# Fitting an antibody to a RovC-like domain

The surface this antibody covers is mostly helical, with leucines and aromatic rings lying among acidic and basic side chains. It belongs to the T6SS transcription factor RovC-like DNA binding domain-containing protein from Alphaproteobacteria, and the sequence here may be just one domain of it.

Target sequence: MGQADFLDEPPHSEHLTEYDRAHFETYLRLLDAEADAAHWAEAVRMIFGLDPEEQPDRAQHIHQTHLARAHWMTENGYRDLLRSAYH

The binder is an antibody Fv, numbered sequentially along each chain rather than by an antibody convention.

Starting heavy and light chains: VH: QVQLVQSGAEVKKPGASVKVSCKAFGYTFTFYLAHWVRQAPGQGLEWVGWIIFSYSYANYAQKFQGRVTMTRDTSISTAYMELSRLRSDDTAVYYCARDDDDPEEDEPEMYWGQGTMVTVSS VL: DIQMTQSPSSVSASVGDRVTIACRASQSIGSNLNWYQQRPGKAPQLLIYAASNLESGVPSRFSGSGSGTDFTLTINSLQPEDFATYYCQQDKKSPLTFGGGTKLEIK

Folding the sequences together gives this model.
Amino acid sequence: MGQADFLDEPPHSEHLTEYDRAHFETYLRLLDAEADAAHWAEAVRMIFGLDPEEQPDRAQHIHQTHLARAHWMTENGYRDLLRSAYH
Amino acid sequence: QVQLVQSGAEVKKPGASVKVSCKAFGYTFTFYLAHWVRQAPGQGLEWVGWIIFSYSYANYAQKFQGRVTMTRDTSISTAYMELSRLRSDDTAVYYCARDDDDPEEDEPEMYWGQGTMVTVSS
Amino acid sequence: DIQMTQSPSSVSASVGDRVTIACRASQSIGSNLNWYQQRPGKAPQLLIYAASNLESGVPSRFSGSGSGTDFTLTINSLQPEDFATYYCQQDKKSPLTFGGGTKLEIK
Repeated sequence: MGQADFLDEPPHSEHLTEYDRAHFETYLRLLDAEADAAHWAEAVRMIFGLDPEEQPDRAQHIHQTHLARAHWMTENGYRDLLRSAYH
Repeated sequence: QVQLVQSGAEVKKPGASVKVSCKAFGYTFTFYLAHWVRQAPGQGLEWVGWIIFSYSYANYAQKFQGRVTMTRDTSISTAYMELSRLRSDDTAVYYCARDDDDPEEDEPEMYWGQGTMVTVSS
Repeated sequence: DIQMTQSPSSVSASVGDRVTIACRASQSIGSNLNWYQQRPGKAPQLLIYAASNLESGVPSRFSGSGSGTDFTLTINSLQPEDFATYYCQQDKKSPLTFGGGTKLEIK
């Protein structure tokens, strides 16, 4: 199955990026899954469309980096998060 | 116009829990932050946290981490804040506030509930 | 956490006076600073967002200025309805934090 256009890591920035804006729902779904104590492999399969058994190190890395960016957004980019919810 | 109506005043003993509700009436977008802000008698405002109304994720001030839980029920347009292991310095008016930023408006929209007095006394 | 220091804690003034209220952040918050007005027994109301922008319906006698760490709310030609408590609040980083408030009283 195809995957969405995900990078292995979101671009690093002190500001919200175009990549971030294109993936807001992904970040929110990751936060939702974390709040429900979902296993990272299930989150990766459901959210990124990746098979965590095929490339487990890469899949775990994608999960870790995107979840970290999602947390950064809730702490530093929440105004932009609100604004993007209407797009 | 959006109106936020909160549950009534509560009197609790130390060690108990309280759950305050905040129901939205009127035209409502499905994505916004529901903030909770408290104000002890004669004191200033203190942010407790927020919840993303469309999702289950919430963000809490560190001093309340482990004691506060914010939830919502989208079917009845209601946000909740539960505070556990109450102590006398939790006595305050608790406000909910809806915070959204509609890009078709040039400004943020902020709506406040009327406040809920929670008194913690032995 | 970003601490917000507000001064003065209270001020007495007359109708027609000009009042300024200062707010200082413990670290740079850019322009992520809001001002709220709270009348006795009422919920706070948003007055100014992003340091200098007036919320819809707020009279033009209110103005905000500043960026970084130092911010000012100015009320020109005070009216009777302006006697209230004013709070600054940063929304740059969680946790969101308020200043201690400035109570504006009639002289």

All structures and binding effects here are model predictions, so experiments might tell a different story. Each variant is made from the running best and compared with it.

## The heavy-chain loops

What does heavy-chain D99→S do in CDR-H3? It weakens the modelled interaction, so the start remains the running best. Serine replaces a negative charge with a small hydroxyl group, but neither design has a reliable placement on the target, so contacts cannot explain the loss.

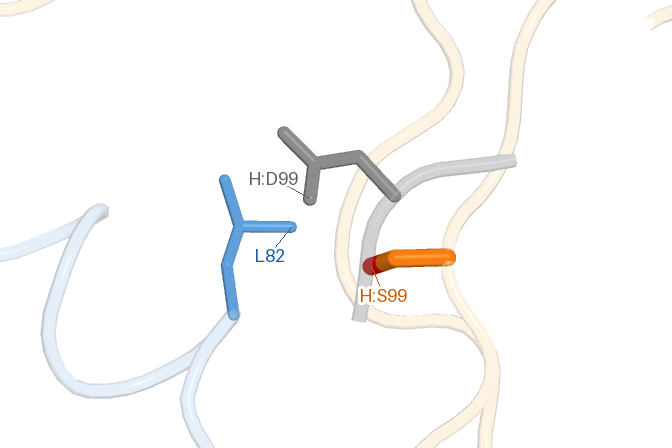
Heavy-chain D99→S is shown with target L82, the old binder laid onto the new pose, with the old side chain gray, the new one orange and target residues blue. Here and below, any dashes link polar atoms that lie close in one sampled model; a bond that most other predictions lack is treated as absent in the text.

How about heavy-chain Y55→K, in CDR-H2? The modelled interaction gets weaker, and the edit is dropped. An aromatic ring gives way to a flexible, positively charged chain, though what either touches is uncertain.

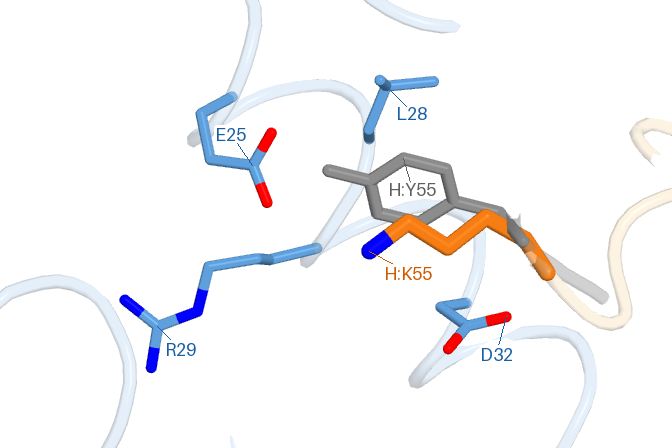
Heavy-chain Y55→K is shown with target E25, L28, R29 and D32.

What if heavy-chain Y55→R and S56→Y come together? The modelled interaction stays about the same, and neither is kept. CDR-H2 gains a positive charge and has its tyrosine one position along, yet the antibody still finds no definite seat.

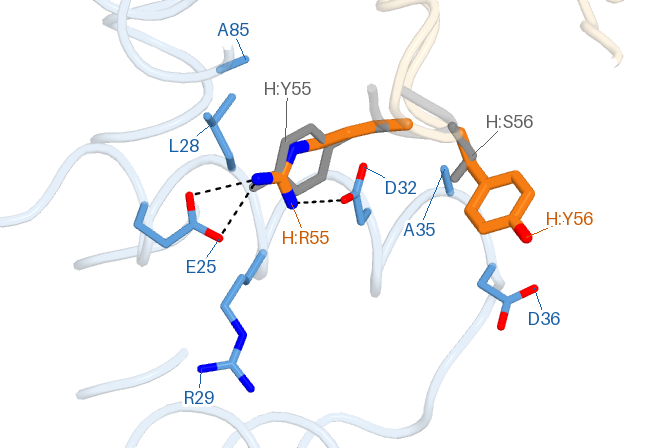
Heavy-chain Y55→R and S56→Y appear with target residues including L28, R29, D32 and D36.

Where does heavy-chain Y55→M lead when paired with D102→Y in CDR-H3? It leads to a weaker modelled interaction, and the start stays. One loop loses a ring while the other trades an acid for one. With the pose unresolved, we cannot say which matters.

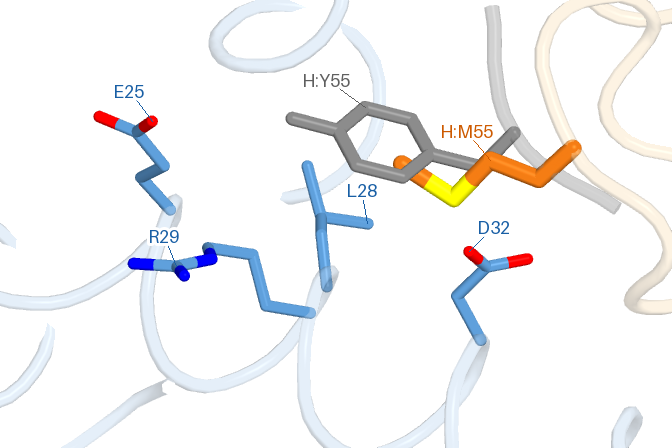
Heavy-chain Y55→M is drawn with target E25, L28, R29 and D32.

What comes of heavy-chain W50→R and S56→D, both in CDR-H2? The modelled interaction weakens, and both are discarded. Losing a large aromatic surface could be costly, as could adding either charge, but there is no dependable structure to judge by.

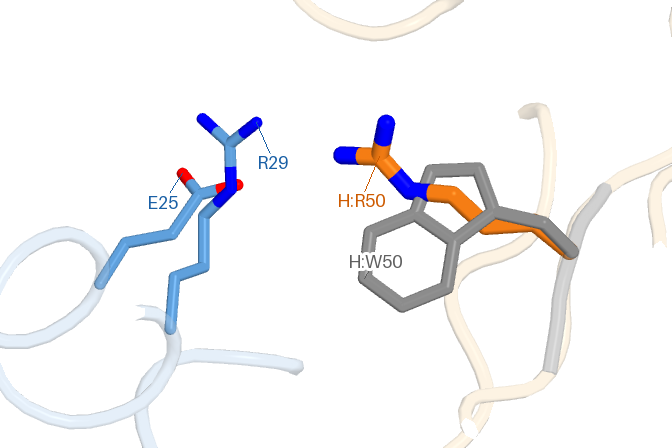
Heavy-chain W50→R appears with target E25 and R29, the old binder laid onto the new pose.

What does heavy-chain D101→Y do in CDR-H3? It strengthens the modelled interaction, and this variant becomes the running best. The antibody now has a credible pose, with the new tyrosine resting against target R83 and Y86. A broad ring can lie along both an arginine and another aromatic side chain, which probably provides an anchor that the short aspartate cannot.

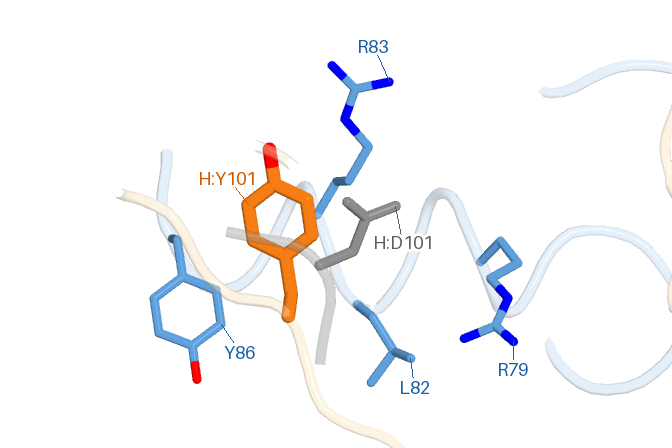
Heavy-chain D101→Y is shown with target R79, L82, R83 and Y86.

## CDR-H2 and the helices facing it

How does heavy-chain S56→R fare? The modelled interaction gets stronger, and the arginine is carried forward. Serine already hydrogen bonds to target D32 and D36, and its backbone also bonds to D32. Arginine keeps that backbone bond, lies against D32 and forms salt bridges with both aspartates. Next door, heavy-chain Y57 gains a backbone hydrogen bond to target D32. This edit comes alone, so the gain is its own, most likely because a positive charge suits acids spaced one helical turn apart.

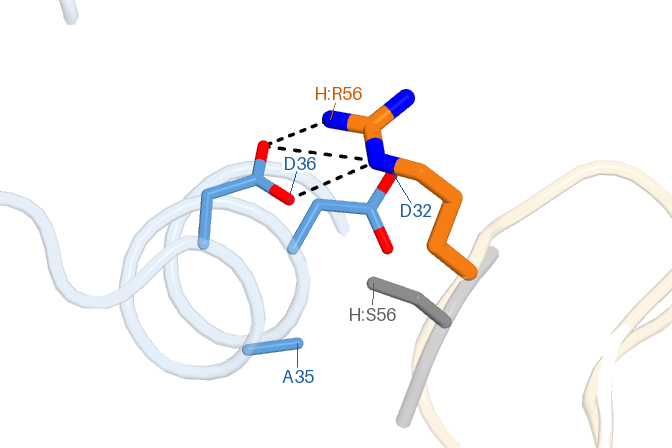
Heavy-chain S56→R is drawn with target D32, A35 and D36.

What happens with heavy-chain Y57→H in CDR-H2 and P108→F in CDR-H3? Together they make the modelled interaction stronger, and both join the running best. The tyrosine packs against target L31, H71 and T74, with hydrogen bonds to H71 and D32. The smaller histidine lets go of H71 and D32, stays against L31 and T74, and hydrogen bonds to T74.

At heavy-chain position 108, proline only grazes target R79, whereas phenylalanine spreads over R79, L82 and R83. Elsewhere, heavy-chain F31 gains packing and a backbone hydrogen bond with target Y86, while heavy-chain D100 loses its bond to that residue. The added phenylalanine surface is a plausible cause, but no variant separates the edits.

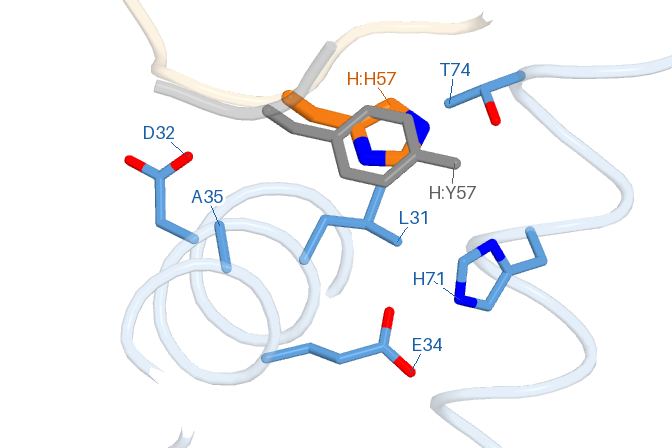
Heavy-chain Y57→H appears with target residues including L31, D32, H71 and T74.

And what of heavy-chain H57→L with light-chain L96→I in CDR-L3? The modelled interaction becomes much weaker, so neither is kept. Leucine at heavy-chain 57 still meets target L31, but its side chain cannot hydrogen bond, and it loses T74. The light-chain isoleucine sits against target Y78, as its predecessor does. Farther off, heavy-chain F31 comes away from target F24 and L28, and heavy-chain Y55 from target D32, which suggests that the pair disturbs the wider fit.

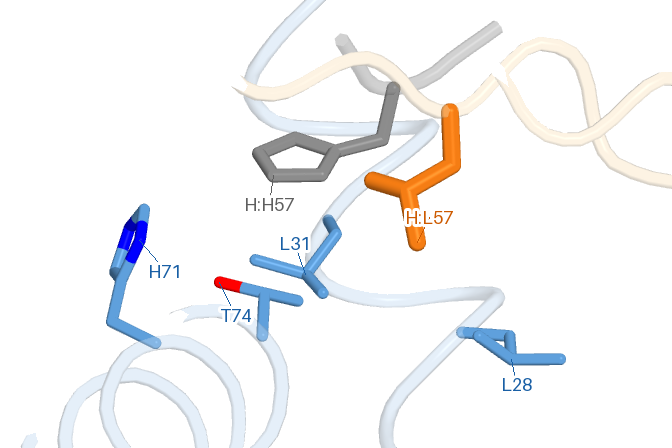
Heavy-chain H57→L is shown with target L28, L31, H71 and T74.

## Along the target from T74 to Y86

What follows from heavy-chain F31→D in CDR-H1 together with light-chain L96→M? The modelled interaction weakens sharply, and the running best stands. The phenylalanine lies across target F24, L28, L82, A85 and Y86, while aspartate merely brushes Y86. The light-chain methionine gives up leucine's packing on target Y78 and hardly reaches T74. A small charged group is a poor match for a hydrophobic patch, so the heavy-chain edit is a natural suspect, though both positions lose contact.

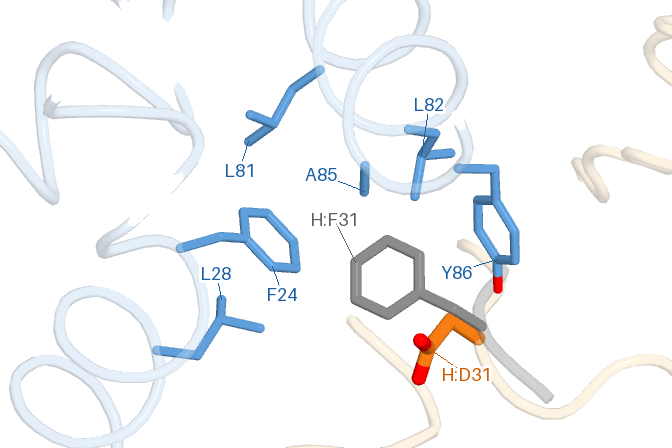
Heavy-chain F31→D is drawn with target F24, L28, L81, L82, A85 and Y86.

What if heavy-chain D99→S returns, now with light-chain S94→V in CDR-L3? The modelled interaction grows stronger, and both edits are carried forward. The contacts do not explain why. The aspartate forms a salt bridge with target R79, hydrogen bonds to Y78 and packs against Y78 and L82, whereas serine only skims Y78 and L82. The light-chain valine repeats what serine does there, packing on target E75 and bonding to it backbone to backbone.

Recall that heavy-chain D99→S alone weakens the modelled interaction of the starting design. Its effect may depend on the edits made since, or the valine may outweigh its cost.

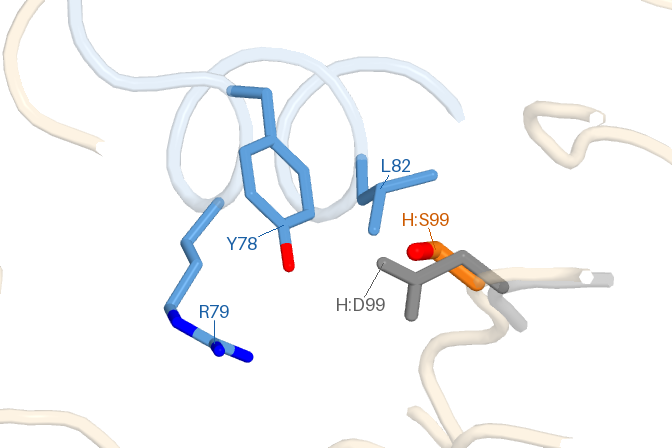
Heavy-chain D99→S appears with target Y78, R79 and L82.

How does the design respond to heavy-chain N59→K in CDR-H2? The modelled interaction is essentially unchanged, and asparagine stays. It hydrogen bonds to both the backbone and side chain of target T74. Lysine bonds to target H71 and T74, packs against T74 and E75, and adds a salt bridge with E75, but heavy-chain H57 loses its bond to T74. The gains and losses may cancel, so a new salt bridge need not improve a design.

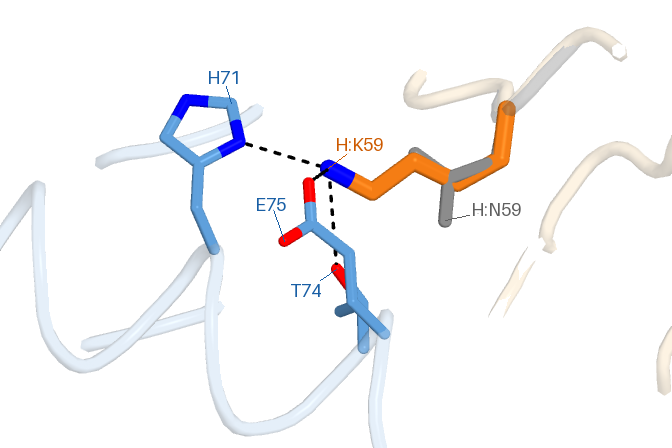
Heavy-chain N59→K is shown with target H71, T74 and E75.

Where do heavy-chain S99→G and light-chain K93→R, in CDR-L3, take us? The modelled interaction gets weaker, and both are dropped. Before and after, heavy-chain 99 makes only glancing contact with target Y78 and L82, as does light-chain 93 with target E75 and N76. The losses lie elsewhere, as heavy-chain F29 and F31 lose their hold on target Y86. Glycine's flexibility might let the loops shift, but the arginine's part cannot be excluded.

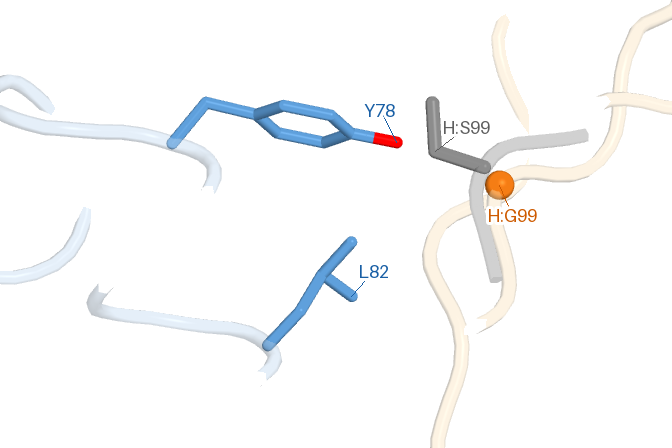
Heavy-chain S99→G is drawn with target Y78 and L82.

## Aromatic side chains of the heavy chain

What do heavy-chain Y101→I and F108→L do to CDR-H3? They weaken the modelled interaction, so the rings stay. Isoleucine still packs against target L82 and R83, but meets Y86 through a backbone hydrogen bond in place of ring packing. Leucine touches target Y78 and leaves R79, L82 and R83, which phenylalanine covers. Heavy-chain S99 and D100 gain hydrogen bonds, while F29 and F31 lose contacts. Both replacements are hydrophobic, so the breadth of a ring seems to matter in at least one of these positions.

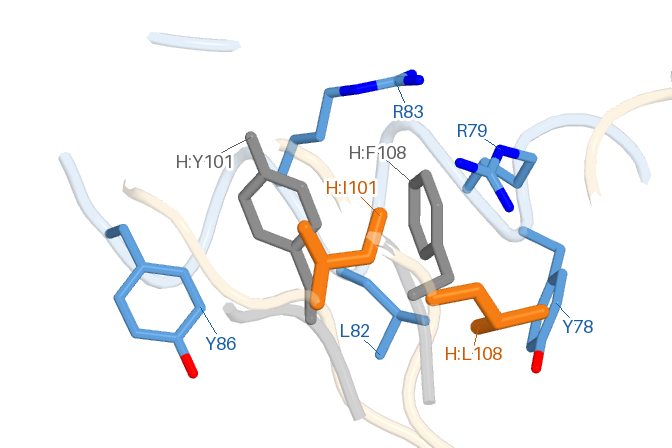
Heavy-chain Y101→I and F108→L appear with target Y78, R79, L82, R83 and Y86.

What about heavy-chain Y32→F in CDR-H1? The modelled interaction holds about level, and the tyrosine is retained. Either ring scarcely reaches target L82, so the hydroxyl that distinguishes them appears to contribute little.

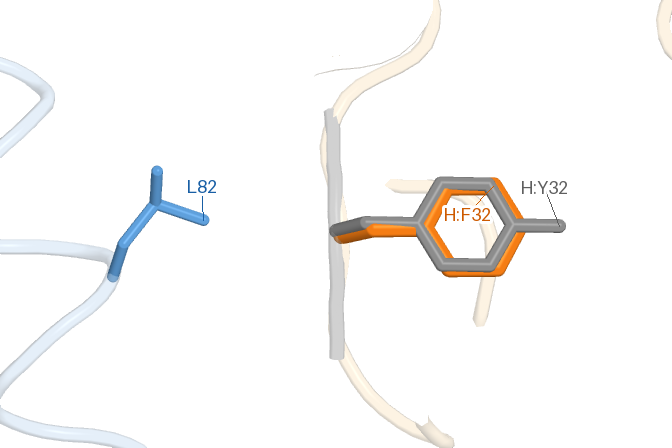
Heavy-chain Y32→F is shown with target L82.

How do heavy-chain Y55→W and R56→F play out in CDR-H2? The modelled interaction gets far weaker, and the pair is rejected. Tyrosine rests on target L28 and D32, while tryptophan reaches F24, L28, L31, T74 and L81. Phenylalanine, however, finds no lasting contact, and arginine's salt bridges to target D32 and D36 disappear. Heavy-chain F31 also loses target F24 and L28, and light-chain L96 loses target Y78. The missing charge probably hurts, and tryptophan may be competing for surface that heavy-chain F31 already covers.

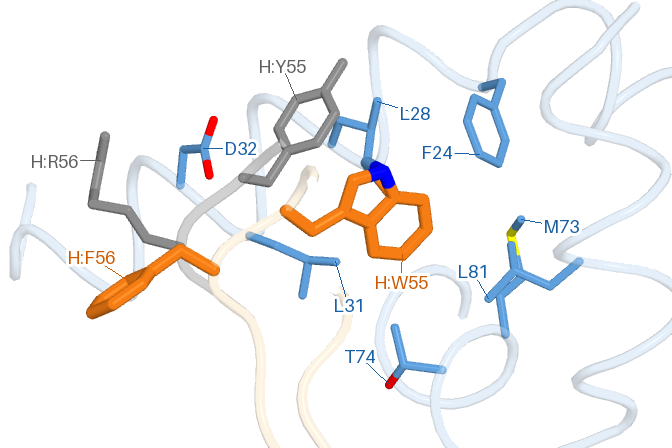
Heavy-chain Y55→W and R56→F are drawn with target residues including F24, L28, L31, D32 and T74.

## The interface as a whole

The overall best design carries heavy-chain S56→R, Y57→H, D99→S, D101→Y and P108→F, with light-chain S94→V. Its modelled interaction is far stronger than that of the start, and its interface is predicted with confidence.

Final heavy and light chains: VH: QVQLVQSGAEVKKPGASVKVSCKAFGYTFTFYLAHWVRQAPGQGLEWVGWIIFSYRHANYAQKFQGRVTMTRDTSISTAYMELSRLRSDDTAVYYCARSDYDPEEDEFEMYWGQGTMVTVSS VL: DIQMTQSPSSVSASVGDRVTIACRASQSIGSNLNWYQQRPGKAPQLLIYAASNLESGVPSRFSGSGSGTDFTLTINSLQPEDFATYYCQQDKKVPLTFGGGTKLEIK

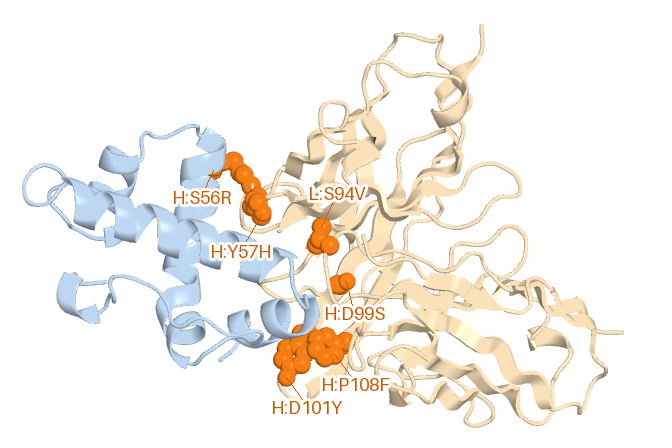
The whole final complex shows the target in pale blue and the binder in pale orange, with side chains that differ from the start as orange spheres.

So what does this target want from a binder? The predictions favor aromatic rings along the target helix that carries R79, L82, R83 and Y86, supplied by heavy-chain Y101 and F108. They also favor a long, positive side chain at heavy-chain 56, facing target D32 and D36. The evidence is cleanest for heavy-chain Y101 and R56, since each arrives as a single edit.

With support only from paired edits, the predictions favor a large hydrophobic ring at heavy-chain 31, spanning target F24, L28, L82 and Y86, and a side chain at heavy-chain 57 that both packs and hydrogen bonds at target T74. In the final model, heavy-chain L33 and W50 and light-chain L96 also gather around target Y78, while light-chain D91 and heavy-chain D106 pair with target R79 and R83 respectively.

The changes to avoid, on the same paired evidence, are putting a charge on the hydrophobic patch, removing the arginine that faces the acids, and swapping both CDR-H3 rings for branched side chains. Extra contacts at one position bring no assured gain in predicted binding when its neighbors lose theirs.